# Tuning an antibody Fv against a BrnT family toxin

The target is a BrnT family toxin from Pseudomonadota: MIEFDPDKARLNRLKHGIDFTDVEPVFFDPRAFTTDRPWPTPRGTELRHITTGTDALGRVVTVVWTRRGTNLRLISARRPREDERKHYEEVG

The starting antibody Fv: VH: QVQLQQSGPELVRPGVSVKISCKGSGYTFTDSIYHWVKQSHAKSLEWIGVFLQFANLANYNQKFKGRATMTVDKSSSTAYMELARLTSEDSAIYYCARAENEGGRLLPMKYWGQGTSVTVSS VL: DIVLTQSPASLAVSLGQRATISCRASESLRSGNYNFLNWFQQKPGQPPKLLISAASNRASGVPARFIGSGSGTDFSLNIHPVEEDDTAMYFCQQSKSYHPTFGGGTKLEIK

The predicted pose of the binder on its target:
Amino acid sequence: MIEFDPDKARLNRLKHGIDFTDVEPVFFDPRAFTTDRPWPTPRGTELRHITTGTDALGRVVTVVWTRRGTNLRLISARRPREDERKHYEEVG
Amino acid sequence: QVQLQQSGPELVRPGVSVKISCKGSGYTFTDSIYHWVKQSHAKSLEWIGVFLQFANLANYNQKFKGRATMTVDKSSSTAYMELARLTSEDSAIYYCARAENEGGRLLPMKYWGQGTSVTVSS
Amino acid sequence: DIVLTQSPASLAVSLGQRATISCRASESLRSGNYNFLNWFQQKPGQPPKLLISAASNRASGVPARFIGSGSGTDFSLNIHPVEEDDTAMYFCQQSKSYHPTFGGGTKLEIK
């Protein structure tokens, strides 16, 4: 199940123009790819996942998420970097 | 080596539910992606849905939405598909299939269970 | 839904000859340089087995005599030389949309 902090979702929409409610299809996108990164937090290092895929509005987005028990917690959703978009599109 | 062992044949009356199990073994990553596929007597293959264990999310073929329920029990490495309100048109072989791509990709359906025959008789 | 049309519905081929199975999609399965078309083999009494992914990439352990080709809407599976063990149903599958679909299948028999 996807979960997120409503306040972070509002800030993400203001900063990046992307609603967390639009990103679920990214995880069902057959072209999507994910990389992992350790991330420092006040409670120590958490493993974050960075997935690039197509959202509900047909936009290619990059979603940062982490695991919370059996749930997927959304951290941010942004436009892909050039290298992320290129890899997603497999442009040679 | 990855193996998927499904529950045995089911013979049921119309209107009941069946719950098919798919027990995985031979792999260390428990956050798998499980597909369910129906094969009718005409040999045609029809996708029922996919369950993303890592997100506890499902996407269903609209034809089965509201009747099919996919779940996973992580402690037993077992995926389940329950199909409700069965009719004779649901008589088929049901397969579970597992995607094993790094990074949570859905492709391809590489590992398949042996299939579970469901017969709905009046 | 993306419709996949396989042809022929069945064929009989002599040992050592070439079998050609076609799969046509109702819309392009290409995105970038990738074609979202897979081939499966299903021997009698067995589940489907992945043969080819991405139109042309043989799965591990699949003999070189299985060759997938095509792009966009038109794809083929060639088997040459055909061996007795190749008696099976063959299915194409698209995985471009969120709702994967399969072709109707092709029965290959060895005469």

Every structure and binding outcome described here is computed rather than measured.

## CDR-H2 and the light-chain loops

Binder residues carry H: or L: and are numbered sequentially along each chain; target residues have no prefix. H:Leu57 rests against Met1, Ile2, Glu24 and Phe28. Is H:L57V predicted to help binding, hinder it, or neither? It is a large hindrance, and the complex no longer has a reliable arrangement. Valine is also hydrophobic, but probably too short to span this patch.

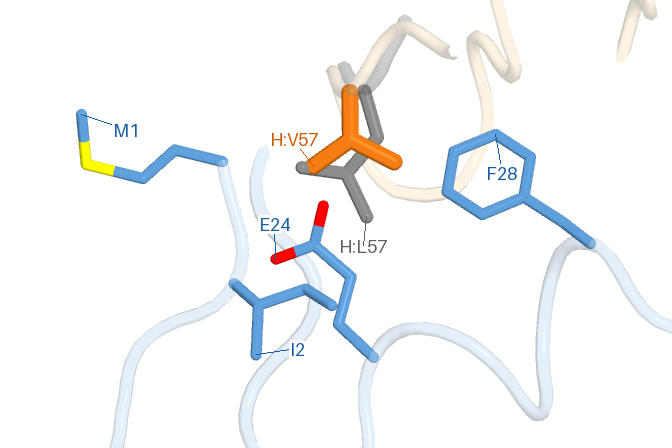
H:L57V beside Met1, Ile2, Glu24 and Phe28, with the old side chain gray, the new one orange and target residues blue. Here and below, any dashes link polar atoms that lie close in one sampled model; the description keeps to bonds found in a majority of the models.

Round two combines H:V50I, H:L52V, H:L57G and L:Y34N. All three heavy-chain residues contact Phe28, H:Leu52 also meets Phe27, and L:Tyr34 grazes Glu90. Is this variant predicted to bind worse than the best design so far? Yes, far worse, with no dependable placement. Lost hydrophobic contact is plausible, though no mutation can be singled out.

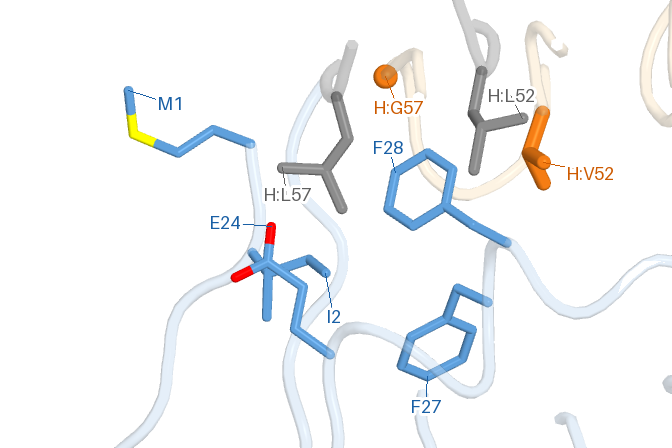
H:L57G and H:L52V near Met1, Ile2, Glu24, Phe27 and Phe28.

L:Ser95 only brushes Pro30. Does L:S95E improve predicted binding? It appears not; binding worsens and the docking becomes uncertain. So faint a contact explains little, though a long, charged side chain may fit poorly here.

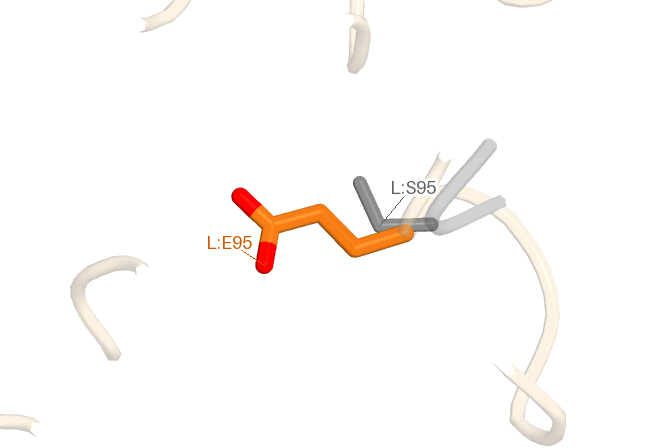
L:S95E, with no target residue close enough to draw.

L:Phe36 lies against Arg31. Might L:F36V be expected to bind more poorly? Yes, poorer binding is expected. Valine makes no lasting contact, and H:Arg105 loses its packing with Phe33. An aromatic face can support an arginine in a way that valine probably cannot.

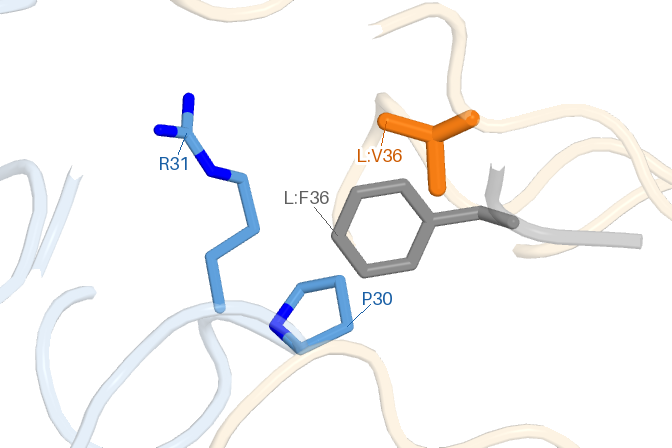
L:F36V beside Pro30 and Arg31.

H:Asp31 forms a salt bridge with Arg67. What is the predicted verdict on H:D31A together with L:Y34A, L:F36L and L:S95D, at the positions near Glu90, Arg31 and Pro30? A large hindrance, leaving no trustworthy complex. The salt bridge and two rings disappear as an acid arrives at L:95, so the causes are entangled.

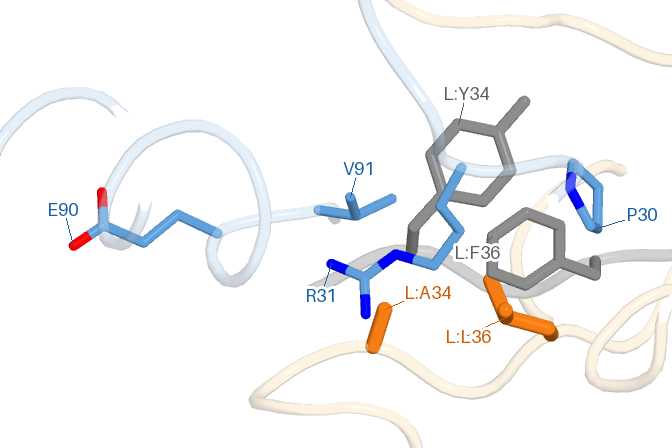
L:F36L and L:Y34A near Pro30, Arg31, Glu90 and Val91.

## Around Trp65 and Arg67

H:Phe54 nestles against Phe27, Trp65 and Leu72, and L:Ser31 hydrogen-bonds to Arg31. H:Gly103 skims Phe33 and Thr34, as L:Lys96 does Pro30. With H:F54L, H:G103N, L:S31A and L:K96Y, is predicted binding worse? Yes, it is worse.

H:Leu54 contacts His49 and Trp65, its backbone bonds to Arg67, and H:Ala55 gains Trp65. L:Ala31 still leans on Arg31, which now hydrogen-bonds to L:Tyr96, while H:Asn103 finds no regular partner. H:Ala55 and H:Asn56 lose their backbone bonds to Met1. New contacts evidently need not mean a better design.

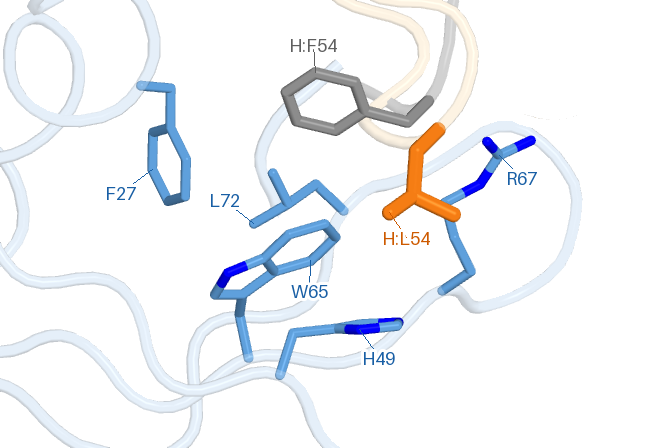
H:F54L among Phe27, His49, Trp65, Arg67 and Leu72.

Is the modelled binder improved by H:F54M alone, replacing that same ring? It appears not; little changes, and the starting design stays. Methionine contacts His49 and Trp65 and bonds to Arg67 through its backbone, while the backbone bonds to Met1 again vanish. Since this shift can be neutral, it probably does not explain the previous round by itself.

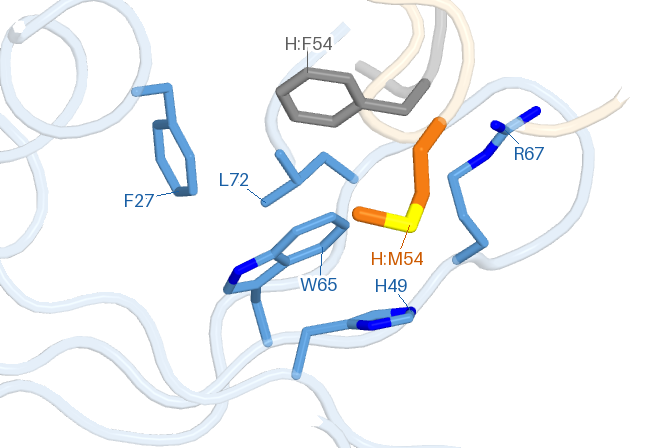
H:F54M among Phe27, His49, Trp65, Arg67 and Leu72.

H:Asn56 pairs its backbone with Met1. Might H:N56G be expected to weaken binding when joined by H:D31N at the salt bridge, and H:G103D and L:K96Y at the light contacts with Phe33, Thr34 and Pro30? No; binding should be similar, and nothing is carried forward.

H:Asn31 has no stable partner, the other new residues only graze the target, and H:Ala55 loses its bond to Met1. A new bond from the H:Gln53 backbone to Arg67 may compensate. The salt bridge looks dispensable in this setting.

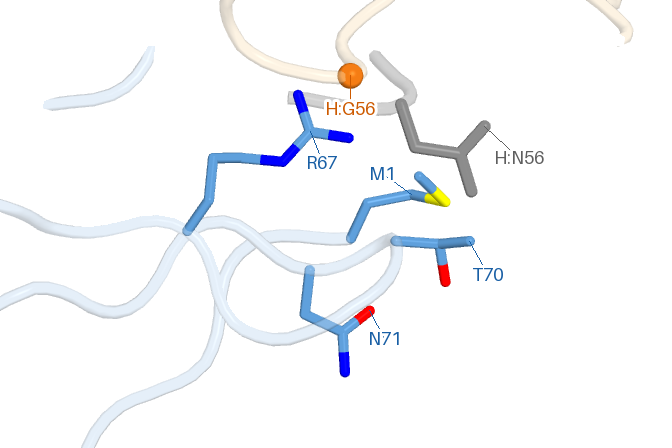
H:N56G near Met1, Arg67, Thr70 and Asn71.

## The stretch from Pro25 to Thr34

Back at the ring against Arg31, does L:F36L alone help or hinder predicted binding? It hinders. Leucine does reach Arg31, yet H:Arg105 again loses Phe33. Both aliphatic replacements fall short, suggesting that the flat ring also helps organize its surroundings.

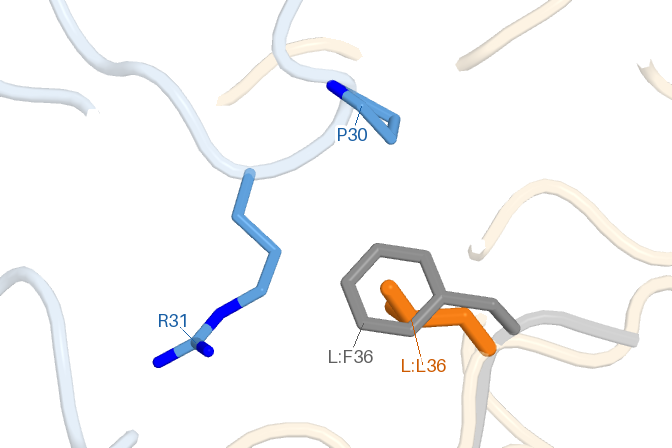
L:F36L beside Pro30 and Arg31.

H:Arg105 bonds to the Arg31 backbone and lies on Phe33. H:Leu52 and H:Asn59 contact Phe28, while H:Leu107 has no consistent partner. Is a variant with H:L52V, H:N59E, H:R105G and H:L107Y predicted to be worse? Yes, much worse, with its position unresolved. Disturbing several contacts at once may simply be too much.

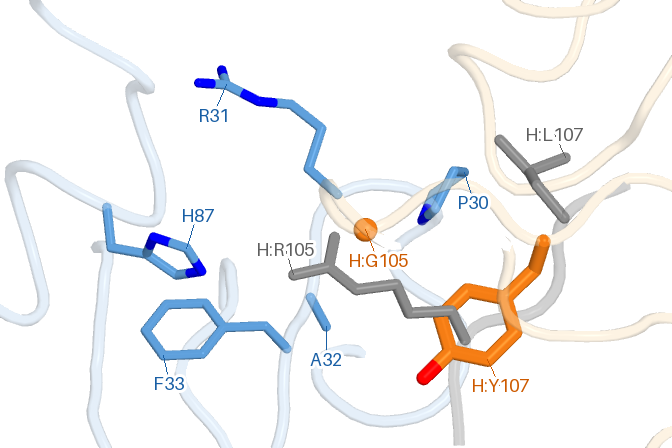
H:R105G and H:L107Y, laid onto the earlier design's pose, near Pro30, Arg31, Ala32, Phe33 and His87.

L:Tyr98 touches Pro25, Phe28, Asp29 and Pro30 and bonds to the Thr54 backbone, with L:Lys96 nearby. H:Phe54 and H:Ala55 both contact Leu72. Do H:F54G, H:A55T, L:K96Y and L:Y98R improve predicted binding? It appears not; it worsens sharply, and no convincing complex emerges. Removing the H:54 side chain could be costly, but that change is not isolated.

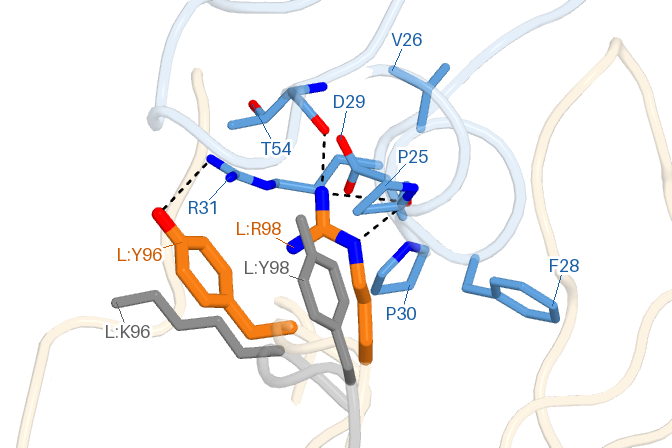
L:Y98R and L:K96Y near Pro25, Val26, Phe28, Asp29, Pro30, Arg31 and Thr54.

H:Leu52 and H:Asn59 press on Phe28, H:Ala58 just reaches it, and H:Gly103 skims Thr34. Might H:L52F, H:A58V, H:N59E and H:G103D be expected to bind more poorly? Yes, far more poorly, with no clear docking. H:G103D was tolerated in another combination, so crowding or added charge around Phe28 is the likelier cause.

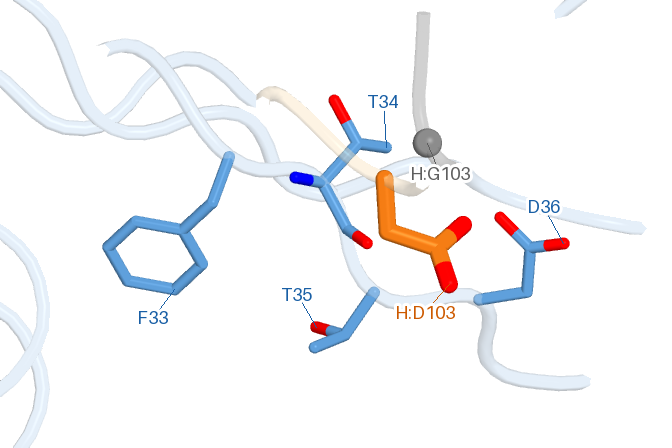
H:G103D, laid onto the earlier design's pose, near Phe33, Thr34, Thr35 and Asp36.

What is the predicted verdict on L:Y98R alone, replacing the tyrosine beside Pro25, Phe28 and Asp29? A help, and this becomes the best design so far. Arginine gives up packing on Pro30 but keeps the other contacts and adds a hydrogen bond to the Pro25 backbone.

Its long stem can pack while its tip donates hydrogen bonds to backbone carbonyls, and its charge probably suits Asp29. The earlier combination containing it was presumably pulled down by the other mutations.

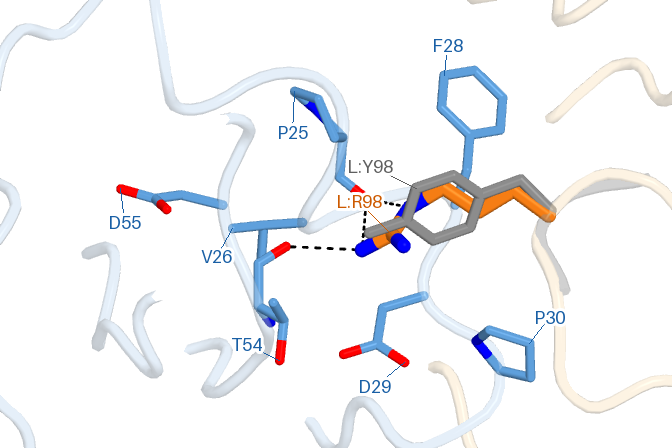
L:Y98R among Pro25, Val26, Phe28, Asp29, Pro30, Thr54 and Asp55.

## Both flanks of the interface

With L:Arg98 in place, H:Leu57 also reaches Phe27, and L:Phe36 covers Pro30 and Arg31. H:Gly104 grazes Ala32 and Thr34, and L:Ser97 grazes Pro30. Do H:L57W, H:G104R, L:F36L and L:S97N make predicted binding worse? Yes, far worse, without a credible arrangement. L:F36L was already unfavorable alone, and tryptophan may overfill the space at H:57.

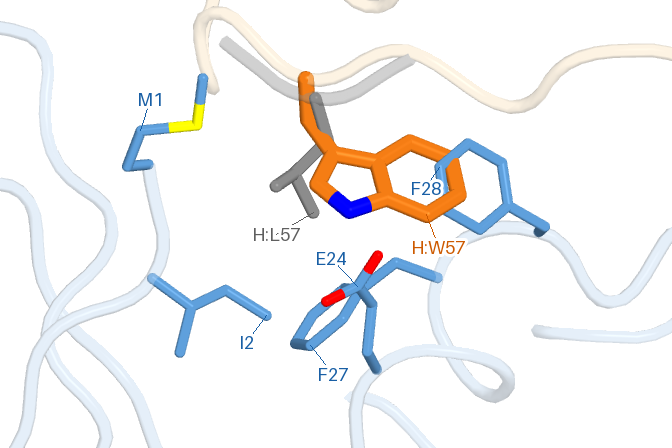
H:L57W, laid onto the earlier design's pose, near Met1, Ile2, Glu24, Phe27 and Phe28.

H:Phe54 now contacts Phe27 and Trp65, while H:Ala55 meets Met1 and Leu72. The H:Gly103 backbone bonds to Thr34, and H:Arg105 only brushes Pro30, Ala32 and His87. Do H:F54Y, H:A55T, H:G103I and H:R105K improve the modelled binder? It appears not; binding worsens greatly and the placement is doubtful. Branched side chains may disturb the close backbone approaches at H:55 and H:103, though neither is tested alone.

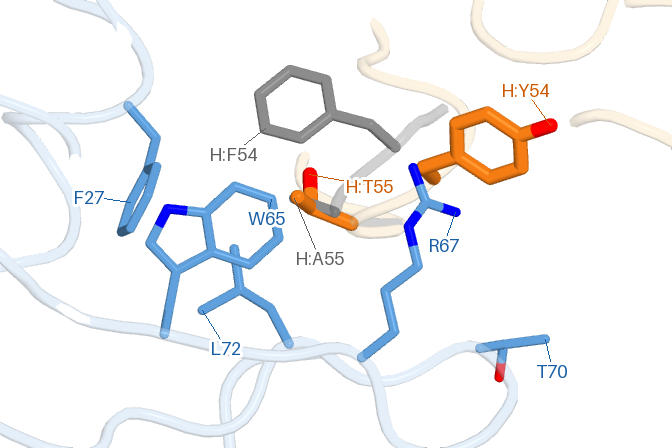
H:F54Y and H:A55T, laid onto the earlier design's pose, near Phe27, Trp65, Arg67, Thr70 and Leu72.

H:Asp31 still pairs with Arg67, H:Leu57 covers the patch around Phe28, L:Ser31 bonds to Arg31, and L:Ser95 skims Pro30. Might H:D31S, H:L57Y, L:S31L and L:S95L be expected to bind more poorly? Yes, much more poorly, with no settled complex. Three positions grow bulkier, so crowding is a reasonable guess.

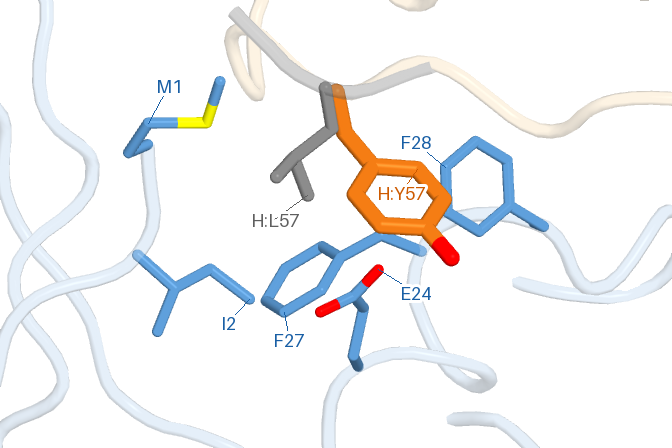
H:L57Y, laid onto the earlier design's pose, near Met1, Ile2, Glu24, Phe27 and Phe28.

L:Tyr34 now rests on Val91 and Gly92, L:Arg30 has no steady partner, and L:Ser31 and L:Ser95 remain by Arg31 and Pro30. Are L:R30L, L:S31A, L:Y34R and L:S95A predicted to help or hinder? They help, and all are kept.

L:Ala31 stays against Arg31 without the hydrogen bond, L:Arg34 contacts Val91, L:Ala95 grazes Pro30, and L:Leu30 remains unengaged. These contacts do not explain the gain. Arginine may suit nearby Glu89 and Glu90, but the credit belongs to the group.

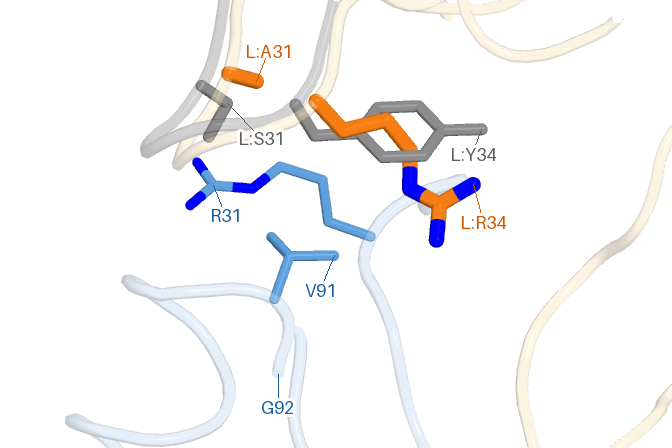
L:S31A and L:Y34R near Arg31, Val91 and Gly92.

## The whole interface

The best design overall carries L:R30L, L:S31A, L:Y34R, L:S95A and L:Y98R. It is predicted to bind far better than the starting design, with a confidently modelled interface.

Its sequence is: VH: QVQLQQSGPELVRPGVSVKISCKGSGYTFTDSIYHWVKQSHAKSLEWIGVFLQFANLANYNQKFKGRATMTVDKSSSTAYMELARLTSEDSAIYYCARAENEGGRLLPMKYWGQGTSVTVSS VL: DIVLTQSPASLAVSLGQRATISCRASESLLAGNRNFLNWFQQKPGQPPKLLISAASNRASGVPARFIGSGSGTDFSLNIHPVEEDDTAMYFCQQAKSRHPTFGGGTKLEIK

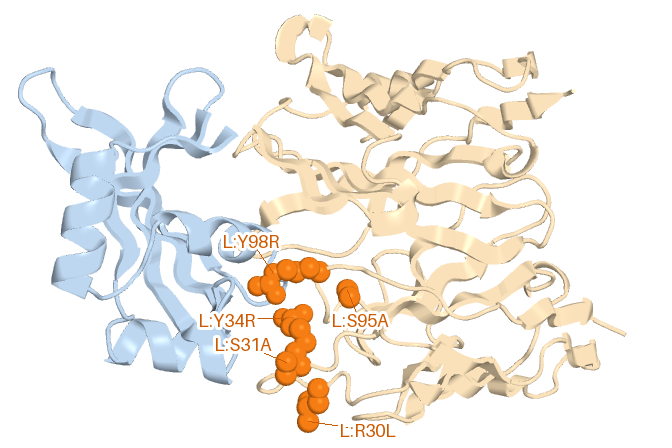
The final complex, with the target pale blue, the binder pale orange and side chains that differ from the start as orange spheres.

The predictions favor a hydrophobic cover for Phe27 and Phe28, supplied by H:Val50, H:Leu52, H:Leu57 and H:Leu106, with H:Asn59 alongside. Leucine looks best at H:57: valine loses badly alone, as does every combination with glycine or a large ring there. H:54 accepts phenylalanine or methionine against Trp65, and the loop around it hydrogen-bonds to Arg67, Met1 and Thr70.

On the light chain, the predictions favor arginine at L:98, bonding to the Pro25 and Thr54 backbones, and phenylalanine at L:36 against Pro30 and Arg31. H:Arg105 completes this region by engaging Arg31, Phe33 and His87, while L:Asn33 and L:Arg34 reach Glu90 and Val91. Small side chains appear to suit L:31 and L:95. The changes to avoid are aliphatic replacements at L:36, acids at L:95 and, on evidence mostly from combinations, resizing the side chains around Phe28.